# Mutating a minibinder against a phosphotyrosine phosphatase domain

The target is a phosphotyrosine protein phosphatase I domain-containing protein from Candidatus Desantisbacteria: MQKILFICTGNTCRSLMAEYLLKKIARENEMGIEVRSAGVSAGINSHIPLLTLMVLEKEGIFPDAHIVTPLNIPLIKWADLILAMENSHVRSILSLVPEAKVFLLTEYTAPRGTRDAASENKEGIPDPFGGSREAYETCLIKIKKCLYQLIEVIK

The starting design is a minibinder of 79 residues: QTAEEVVEEALRELRELKRKAKPPEIKEFIEQAMRFIKRYARHNRHRISVREFERHLRRLVYEVRELVREFERRHRRRQ

Predicted structure:
């Protein structure tokens, strides 16, 4: 598992956070992985929201090289593992490439043996767009928790 | 030096916005945004043209103003 793709709607919040957080975690753990992100409905002139930038800055992350990227078939096929923020994203990817190895982030990273699969893990990560600063912070915390679990799975 | 003038103008606008804001939590948000803009500018000013840099900073200042307006609207509704 060397190539990981994160998917959300716009590639300006959730999947961007996931990409840059995992890049940081992977560097700190000397893991040889490639990480990218894209959005099922990303616009090429989209801006990264101020609140996304601010919560990432608190983590010491500046995504200055990021280019908002629309999802495409070459990118789906490039990935060894695709982790989506919502079930609708999973369905969109499978409609394009039925054999894609795509999973809901929260389900894929849920701890094994913890009670019946909690409904929270089946919901994914809510879109913080248009919400408060707290909504963006909560989003980042949820993603970060998933990513620490992820590195235990892909070691 | 022109990139530095862009940053100074952005910070001046935010200082004025902070001066006008009444609730302490909104003033604190503006202060956090100002600190963020300083760091953002330091990391990005040499990575793009001065014109693109100005566009980015103006957009960020605009977003701060819009968020402050929304926070003030929500604060008034609680009263």
């Amino acid at each position: 598992m060397q190539k990981i793709l994160f998917i959300c709607t716009g590639n300006t919040c959730r999947s961007l956070m996931a990409e840059y957080l995992l890049k940081k975690i992977a560097r700190e753990n000397e893991m040889g992985i490639e990480v990218r992100s894209a959005g099922v409905s990303a616009g090429i002139n989209s801006h990264i929201p101020l609140l996304t930038l601010m919560v990432l800055e608190k983590e010491g992350i500046f995504p200055d090289a990021h280019i908002v990227t629309p999802l495409n078939i070459p990118l789906i096929k490039w990935a060894d593992l695709i982790l989506a923020m919502e079930n609708s994203h999973v369905r969109s990817i499978l409609s394009l490439v039925p054999e894609a190895k795509v999973f809901l982030l929260t389900e894929y990273t849920a701890p094994r043996g913890t009670r019946d699969a909690a409904s929270e893990n089946k919901e994914g990560i809510p879109d913080p767009f248009g919400g408060s600063r707290e909504a963006y912070e909560t989003c980042l915390i949820k993603i970060k928790k998933c990513l620490y679990q992820l590195i235990e799975v892909i070691k | 030096q022109t990139a530095e003038e862009v940053v100074e103008e952005a910070l001046r606008e935010l200082r004025e916005l902070k001066r006008k804001a009444k609730p302490p939590e909104i003033k604190e948000f503006i202060e956090q945004a100002m600190r963020f803009i300083k760091r953002y500018a330091r990391h990005n000013r040499h990575r793009i043209s001065v014109r693109e840099f100005e566009r980015h900073l103006r957009r960020l200042v605009y977003e701060v103003r819009e968020l402050v307006r929304e926070f003030e609207r929500r604060h008034r509704r609680r009263q």

The site centres on a target helix that exposes the hydrophobic Leu50, Leu51, Leu53 and Met54, followed by the acidic Glu57. Loops supply His47, Phe62 and Asp64, and Arg133 stands on a separate helix. The binder meets this surface with its helices 2 and 3. All structures and outcomes here are computed predictions, and no binding has been measured.

Each round mutates the current lead, the best design up to that point.

## Between the target's Arg133 and its His47 loop

Round 1 tries Q32D on helix 2, where the binder's Gln32 hydrogen-bonds to the target's Arg133. The mutation is predicted to stabilize the complex and is carried forward. Asp32 rests against Arg133 and forms a salt bridge with it, so the gain probably comes from giving a positive charge a negative partner.

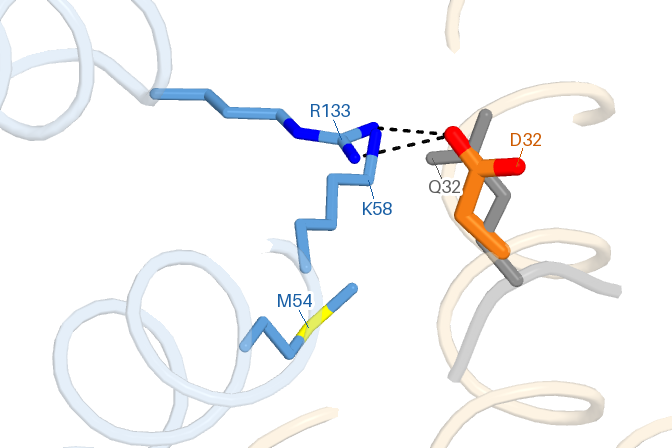
Q32D near the target's Met54, Lys58 and Arg133, with the old side chain in gray, the new one in orange and target residues in blue. In every panel, a dashed line is a polar contact in that particular model; only those that persist from model to model count as bonds in the text.

Round 2 combines F29V+R59Q+E63D. Phe29 lies against the target's Met54, while on helix 3, Arg59 touches His47 and hydrogen-bonds to the backbone of the target's Ile48. Glu63 touches the target's Leu50 and hydrogen-bonds to its backbone.

Predicted affinity is far lower, and the set is dropped. Val29 only grazes Arg133, Gln59 hydrogen-bonds to His47 instead of the Ile48 backbone, and Asp63 keeps the Leu50 contacts while adding a bond to His47. Shorter side chains may fit less well, but no single mutation can be blamed.

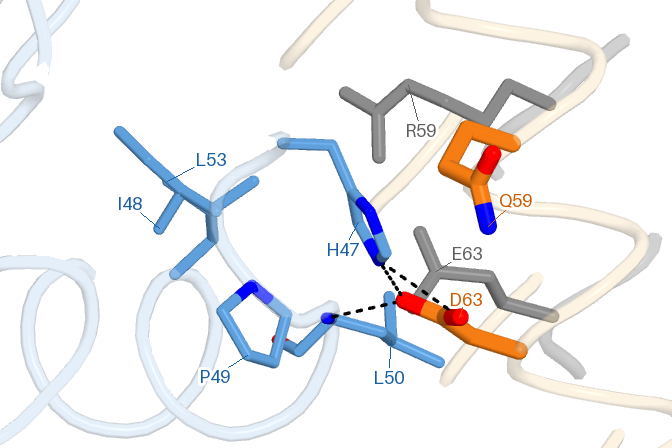
E63D and R59Q beside the target's His47, Ile48, Pro49, Leu50 and Leu53.

Round 3 makes I48M in a binder loop that has no lasting contact with the target at this position. The modelled interaction is essentially unchanged, and the lead stays. Met48 makes no steady contact either, which likely explains the indifference.

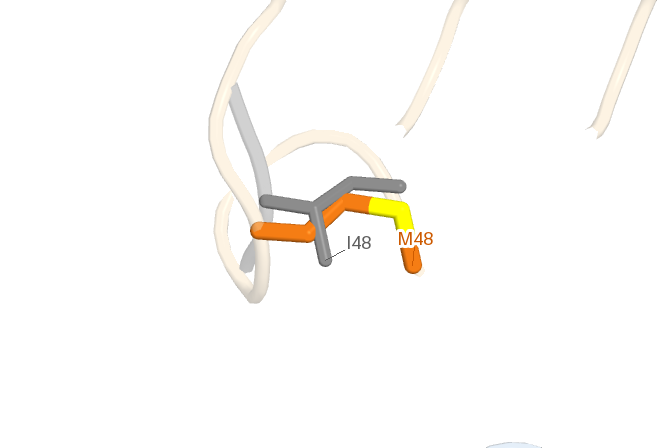
I48M, with no target residue close enough to be drawn.

Round 4 tests N44Y+L60F+E63V. The binder's Asn44 hydrogen-bonds to the target's Asp64, Leu60 brushes the target's Leu50 and Leu53, and Glu63 holds the Leu50 backbone.

The modelled interface deteriorates, so none is kept. Tyr44 retains the Asp64 bond and reaches Phe62, and Phe60 sits more fully on both leucines. Val63, however, cannot bond to the backbone through its side chain, and the binder's Val64 loses Leu50. The missing hydrogen bond is one plausible cost, though the mutations are not separated here.

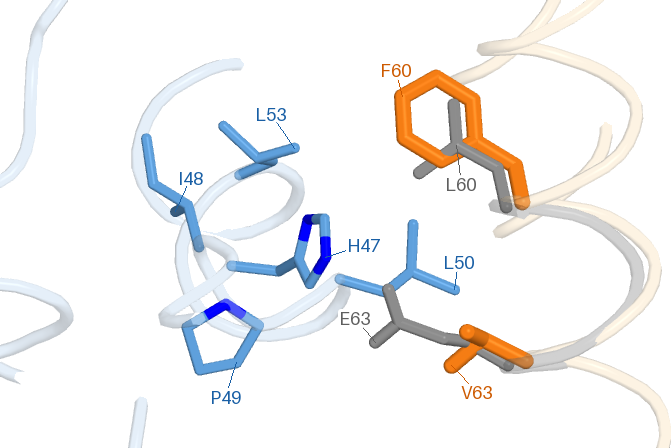
E63V and L60F near the target's His47, Ile48, Pro49, Leu50 and Leu53.

## The acidic patch at Glu57 and Asp64

Round 5 brings H43R+I48M+F53L. His43, on helix 2, leans on the target's Phe62 and hydrogen-bonds to Asp64, whereas the binder's Ile48 and Phe53 have no steady partners on the target.

The modelled interaction gets stronger, and all three mutations enter the lead. Arg43 keeps Phe62 and forms salt bridges with Glu57 and Asp64. The binder's Tyr40 now meets Asp64, while Asp32 keeps its salt bridge with less packing. A long, positive side chain between acids is the likeliest explanation, since I48M alone made no real difference, but a contribution from F53L cannot be excluded.

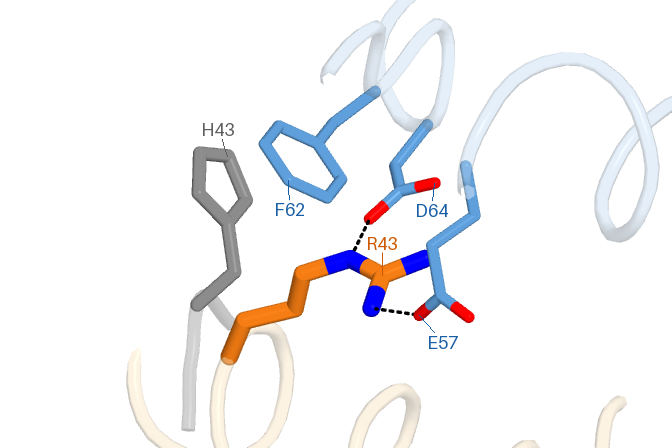
H43R among the target's Glu57, Phe62 and Asp64.

In round 6, R43M replaces the arginine that spans those acids and touches Phe62. This is predicted to destabilize the complex, and Arg43 stays. Methionine still reaches Phe62 but forms no salt bridges, which suggests that length and packing cannot stand in for charge.

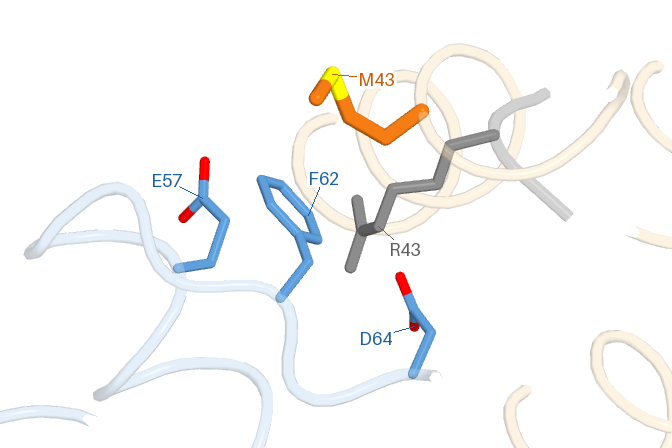
R43M with the target's Glu57, Phe62 and Asp64.

## Helix 3 against Leu50 and Leu51

Round 7 applies L67A to a binder leucine that touches the target's Leu51. Predicted affinity is about the same, and the lead is retained. Ala67 has no steady contact, so the original one appears to contribute little.

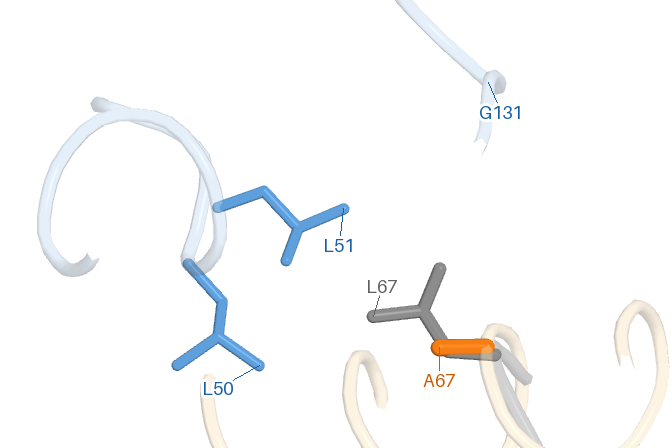
L67A near the target's Leu50, Leu51 and Gly131.

Round 8 examines E63I. In the current lead, Glu63 lies along the target's Pro49 and Leu50 and hydrogen-bonds to the Leu50 backbone. The modelled interaction gets much weaker, and the mutation is discarded.

Ile63 touches only Leu50, and the binder's Leu60 loses that residue. New contacts from Leu67 to Leu50 and from Arg74 to the target's Gly130 backbone do not compensate. Backbone NH groups at the start of a helix often need an acceptor, which glutamate offers and isoleucine and valine do not. Aspartate kept the bond in round 2, so that result must involve something else, perhaps its shorter reach or the accompanying mutations.

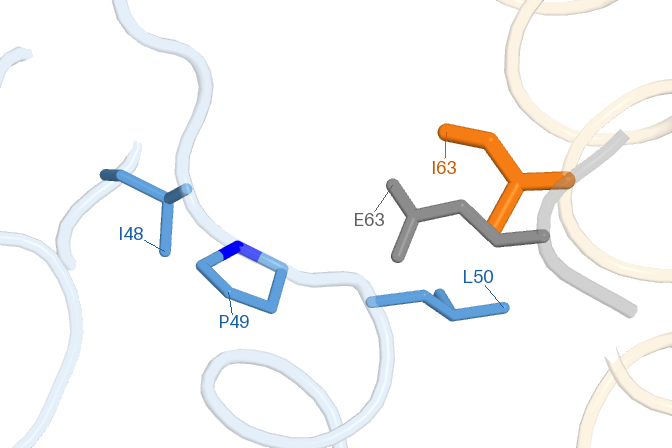
E63I beside the target's Ile48, Pro49 and Leu50.

## Helix 2 along Glu57, Phe62 and Asp64

Round 9 introduces R39Y, where the binder's Arg39 lies against the target's Glu57 and forms a salt bridge with it. Predicted affinity is lower, so the arginine remains. Tyr39 hardly reaches Glu57, and the lost charge pairing is the probable cause.

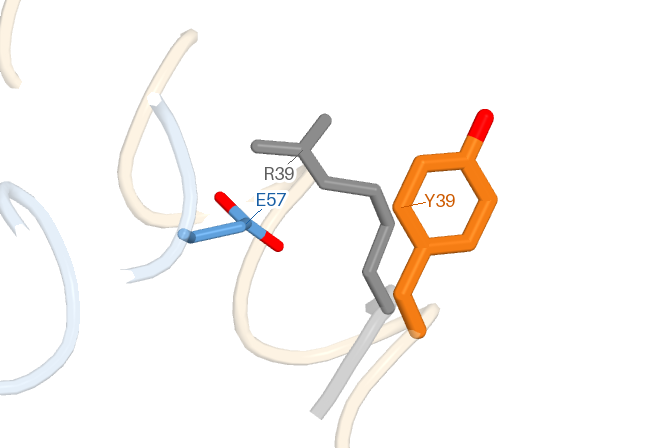
R39Y next to the target's Glu57.

Round 10 turns to Y40F, at a binder tyrosine resting on the target's Asp64. The modelled interface holds level, and the lead keeps Tyr40. Phe40 makes the same contact, implying that the hydroxyl is dispensable.

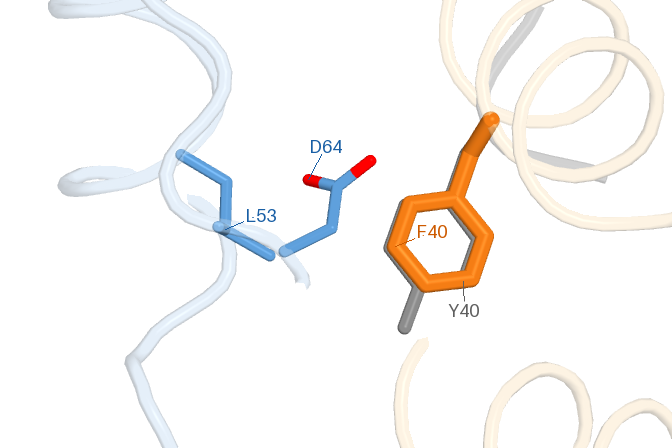
Y40F near the target's Leu53 and Asp64.

Round 11 joins F36R+Y40Q+R43Y. The binder's Phe36 covers the target's Leu50, Leu53, Met54 and Glu57. Tyr40 touches Asp64, and Arg43 links Glu57 with Asp64 beside Phe62.

The combination is predicted to destabilize the complex severely and is set aside. The binder shifts on the target: Arg36 pairs with Glu57 but gives up Leu53 and Met54, Gln40 hydrogen-bonds to Asp64, and Tyr43 lies on Asp64 and Ala65. Arg39 gains a salt bridge to Asp64, while Asp32 loses its own to Arg133. Putting a charge on the hydrophobic patch and removing one from position 43 could each contribute.

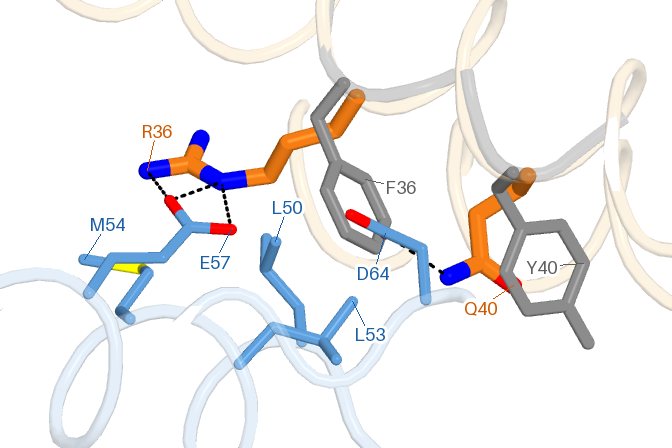
F36R and Y40Q with the target's Leu50, Leu53, Met54, Glu57 and Asp64, the old binder laid onto the new pose.

Round 12 takes N44Y by itself, replacing an asparagine that touches and hydrogen-bonds to the target's Asp64. The modelled interaction weakens, and Asn44 stays. Tyr44 preserves both contacts, but Arg43 loses its salt bridge to Glu57 and Tyr40 leaves Asp64. The larger ring may disturb its neighbours, and it may also have been a liability in round 4, before Arg43 was present.

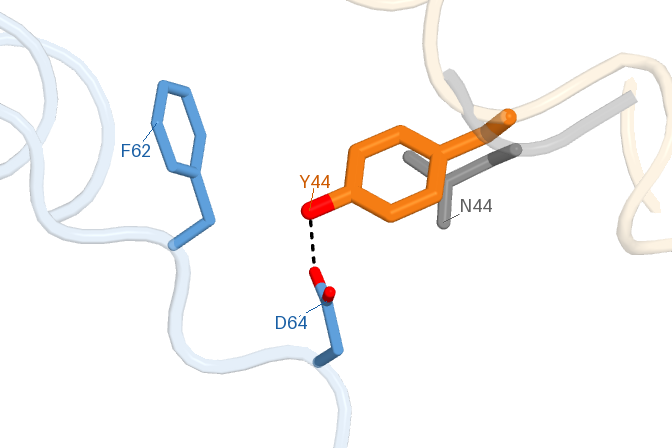
N44Y beside the target's Phe62 and Asp64.

Round 13 tries R43Q, again at the binder's link to Glu57, Asp64 and Phe62. Predicted affinity falls sharply, and the lead is unchanged. Gln43 keeps only Phe62. A polar but neutral side chain seems no substitute for the charge, although the contacts do not explain why the drop is larger than with methionine.

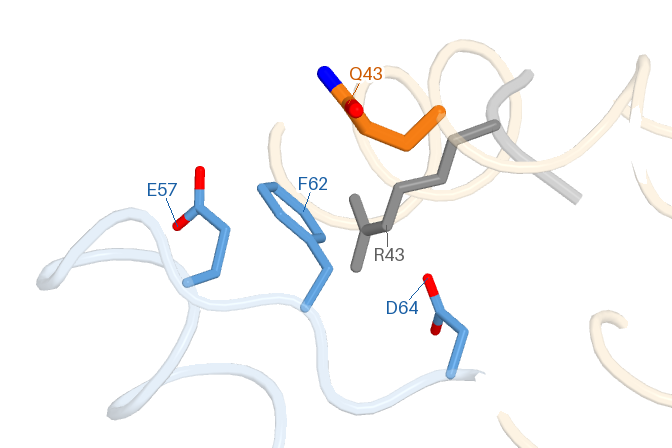
R43Q among the target's Glu57, Phe62 and Asp64.

## The rim of the hydrophobic patch

Round 14 makes L67V at the binder's contact with the target's Leu51. The modelled complex is about as stable as before, and Leu67 is retained. Valine still touches Leu51, and together with the alanine result this suggests a tolerant position.

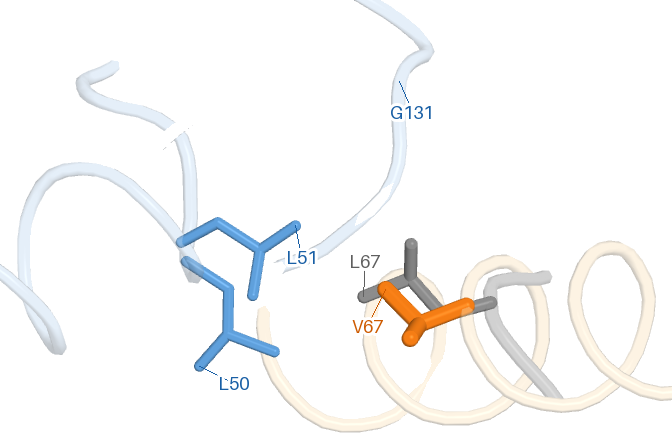
L67V near the target's Leu50, Leu51 and Gly131.

Round 15 tests L60Y, where the binder's Leu60 sits on the target's Leu50. Predicted affinity hardly moves, so the mutation is not adopted. Tyr60 spreads over His47, Leu50 and Leu53, and Glu63 gains a hydrogen bond to His47. There appears to be room for a ring, but the added contacts bring no evident benefit.

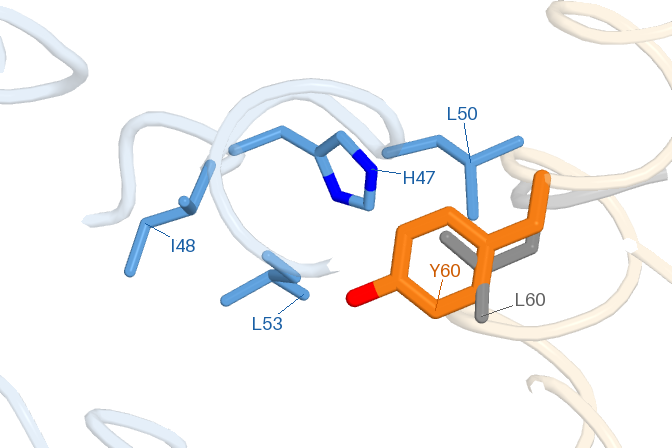
L60Y with the target's His47, Ile48, Leu50 and Leu53.

Round 16 applies F29L to a binder ring that now touches the target's Leu51, Met54 and Arg133. The modelled interface neither improves nor deteriorates appreciably, and Phe29 stays. Leu29 merely skims Arg133, much as valine did, so the lost Met54 contact is unlikely to explain round 2 by itself.

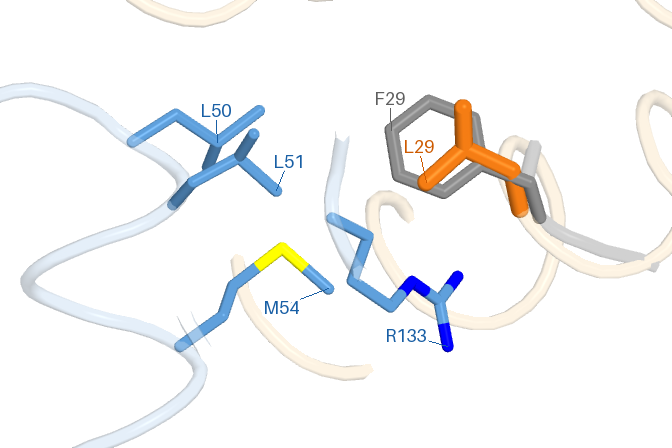
F29L near the target's Leu50, Leu51, Met54 and Arg133.

## What the target wants from a binder

The best design overall comes from round 5 and carries Q32D+H43R+I48M+F53L: QTAEEVVEEALRELRELKRKAKPPEIKEFIEDAMRFIKRYARRNRHRMSVRELERHLRRLVYEVRELVREFERRHRRRQ

Its predicted affinity is far higher than that of the starting design, and its interface is modelled with confidence.

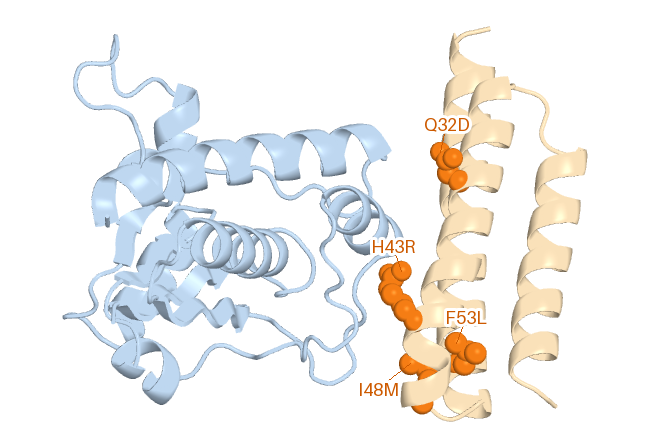
The final complex, with the target in pale blue, the binder in pale orange and side chains that differ from the start as orange spheres.

The predictions favor matched charges around a hydrophobic centre. On the binder, that means aspartate at 32 facing the target's Arg133, arginine at 39 facing Glu57, and arginine at 43 reaching both Glu57 and Asp64. They also favor glutamate at 63 against the Leu50 backbone and the small, polar asparagine at 44. Phe36 covers the hydrophobic centre and Arg59 holds the His47 loop; both look worth keeping, though neither was mutated alone.

Binder positions 29, 40, 60 and 67 tolerate the single hydrophobic or aromatic replacements tried, without a predicted gain. The changes to avoid are neutral side chains at 39 or 43, branched hydrophobic ones at 63, and tyrosine at 44.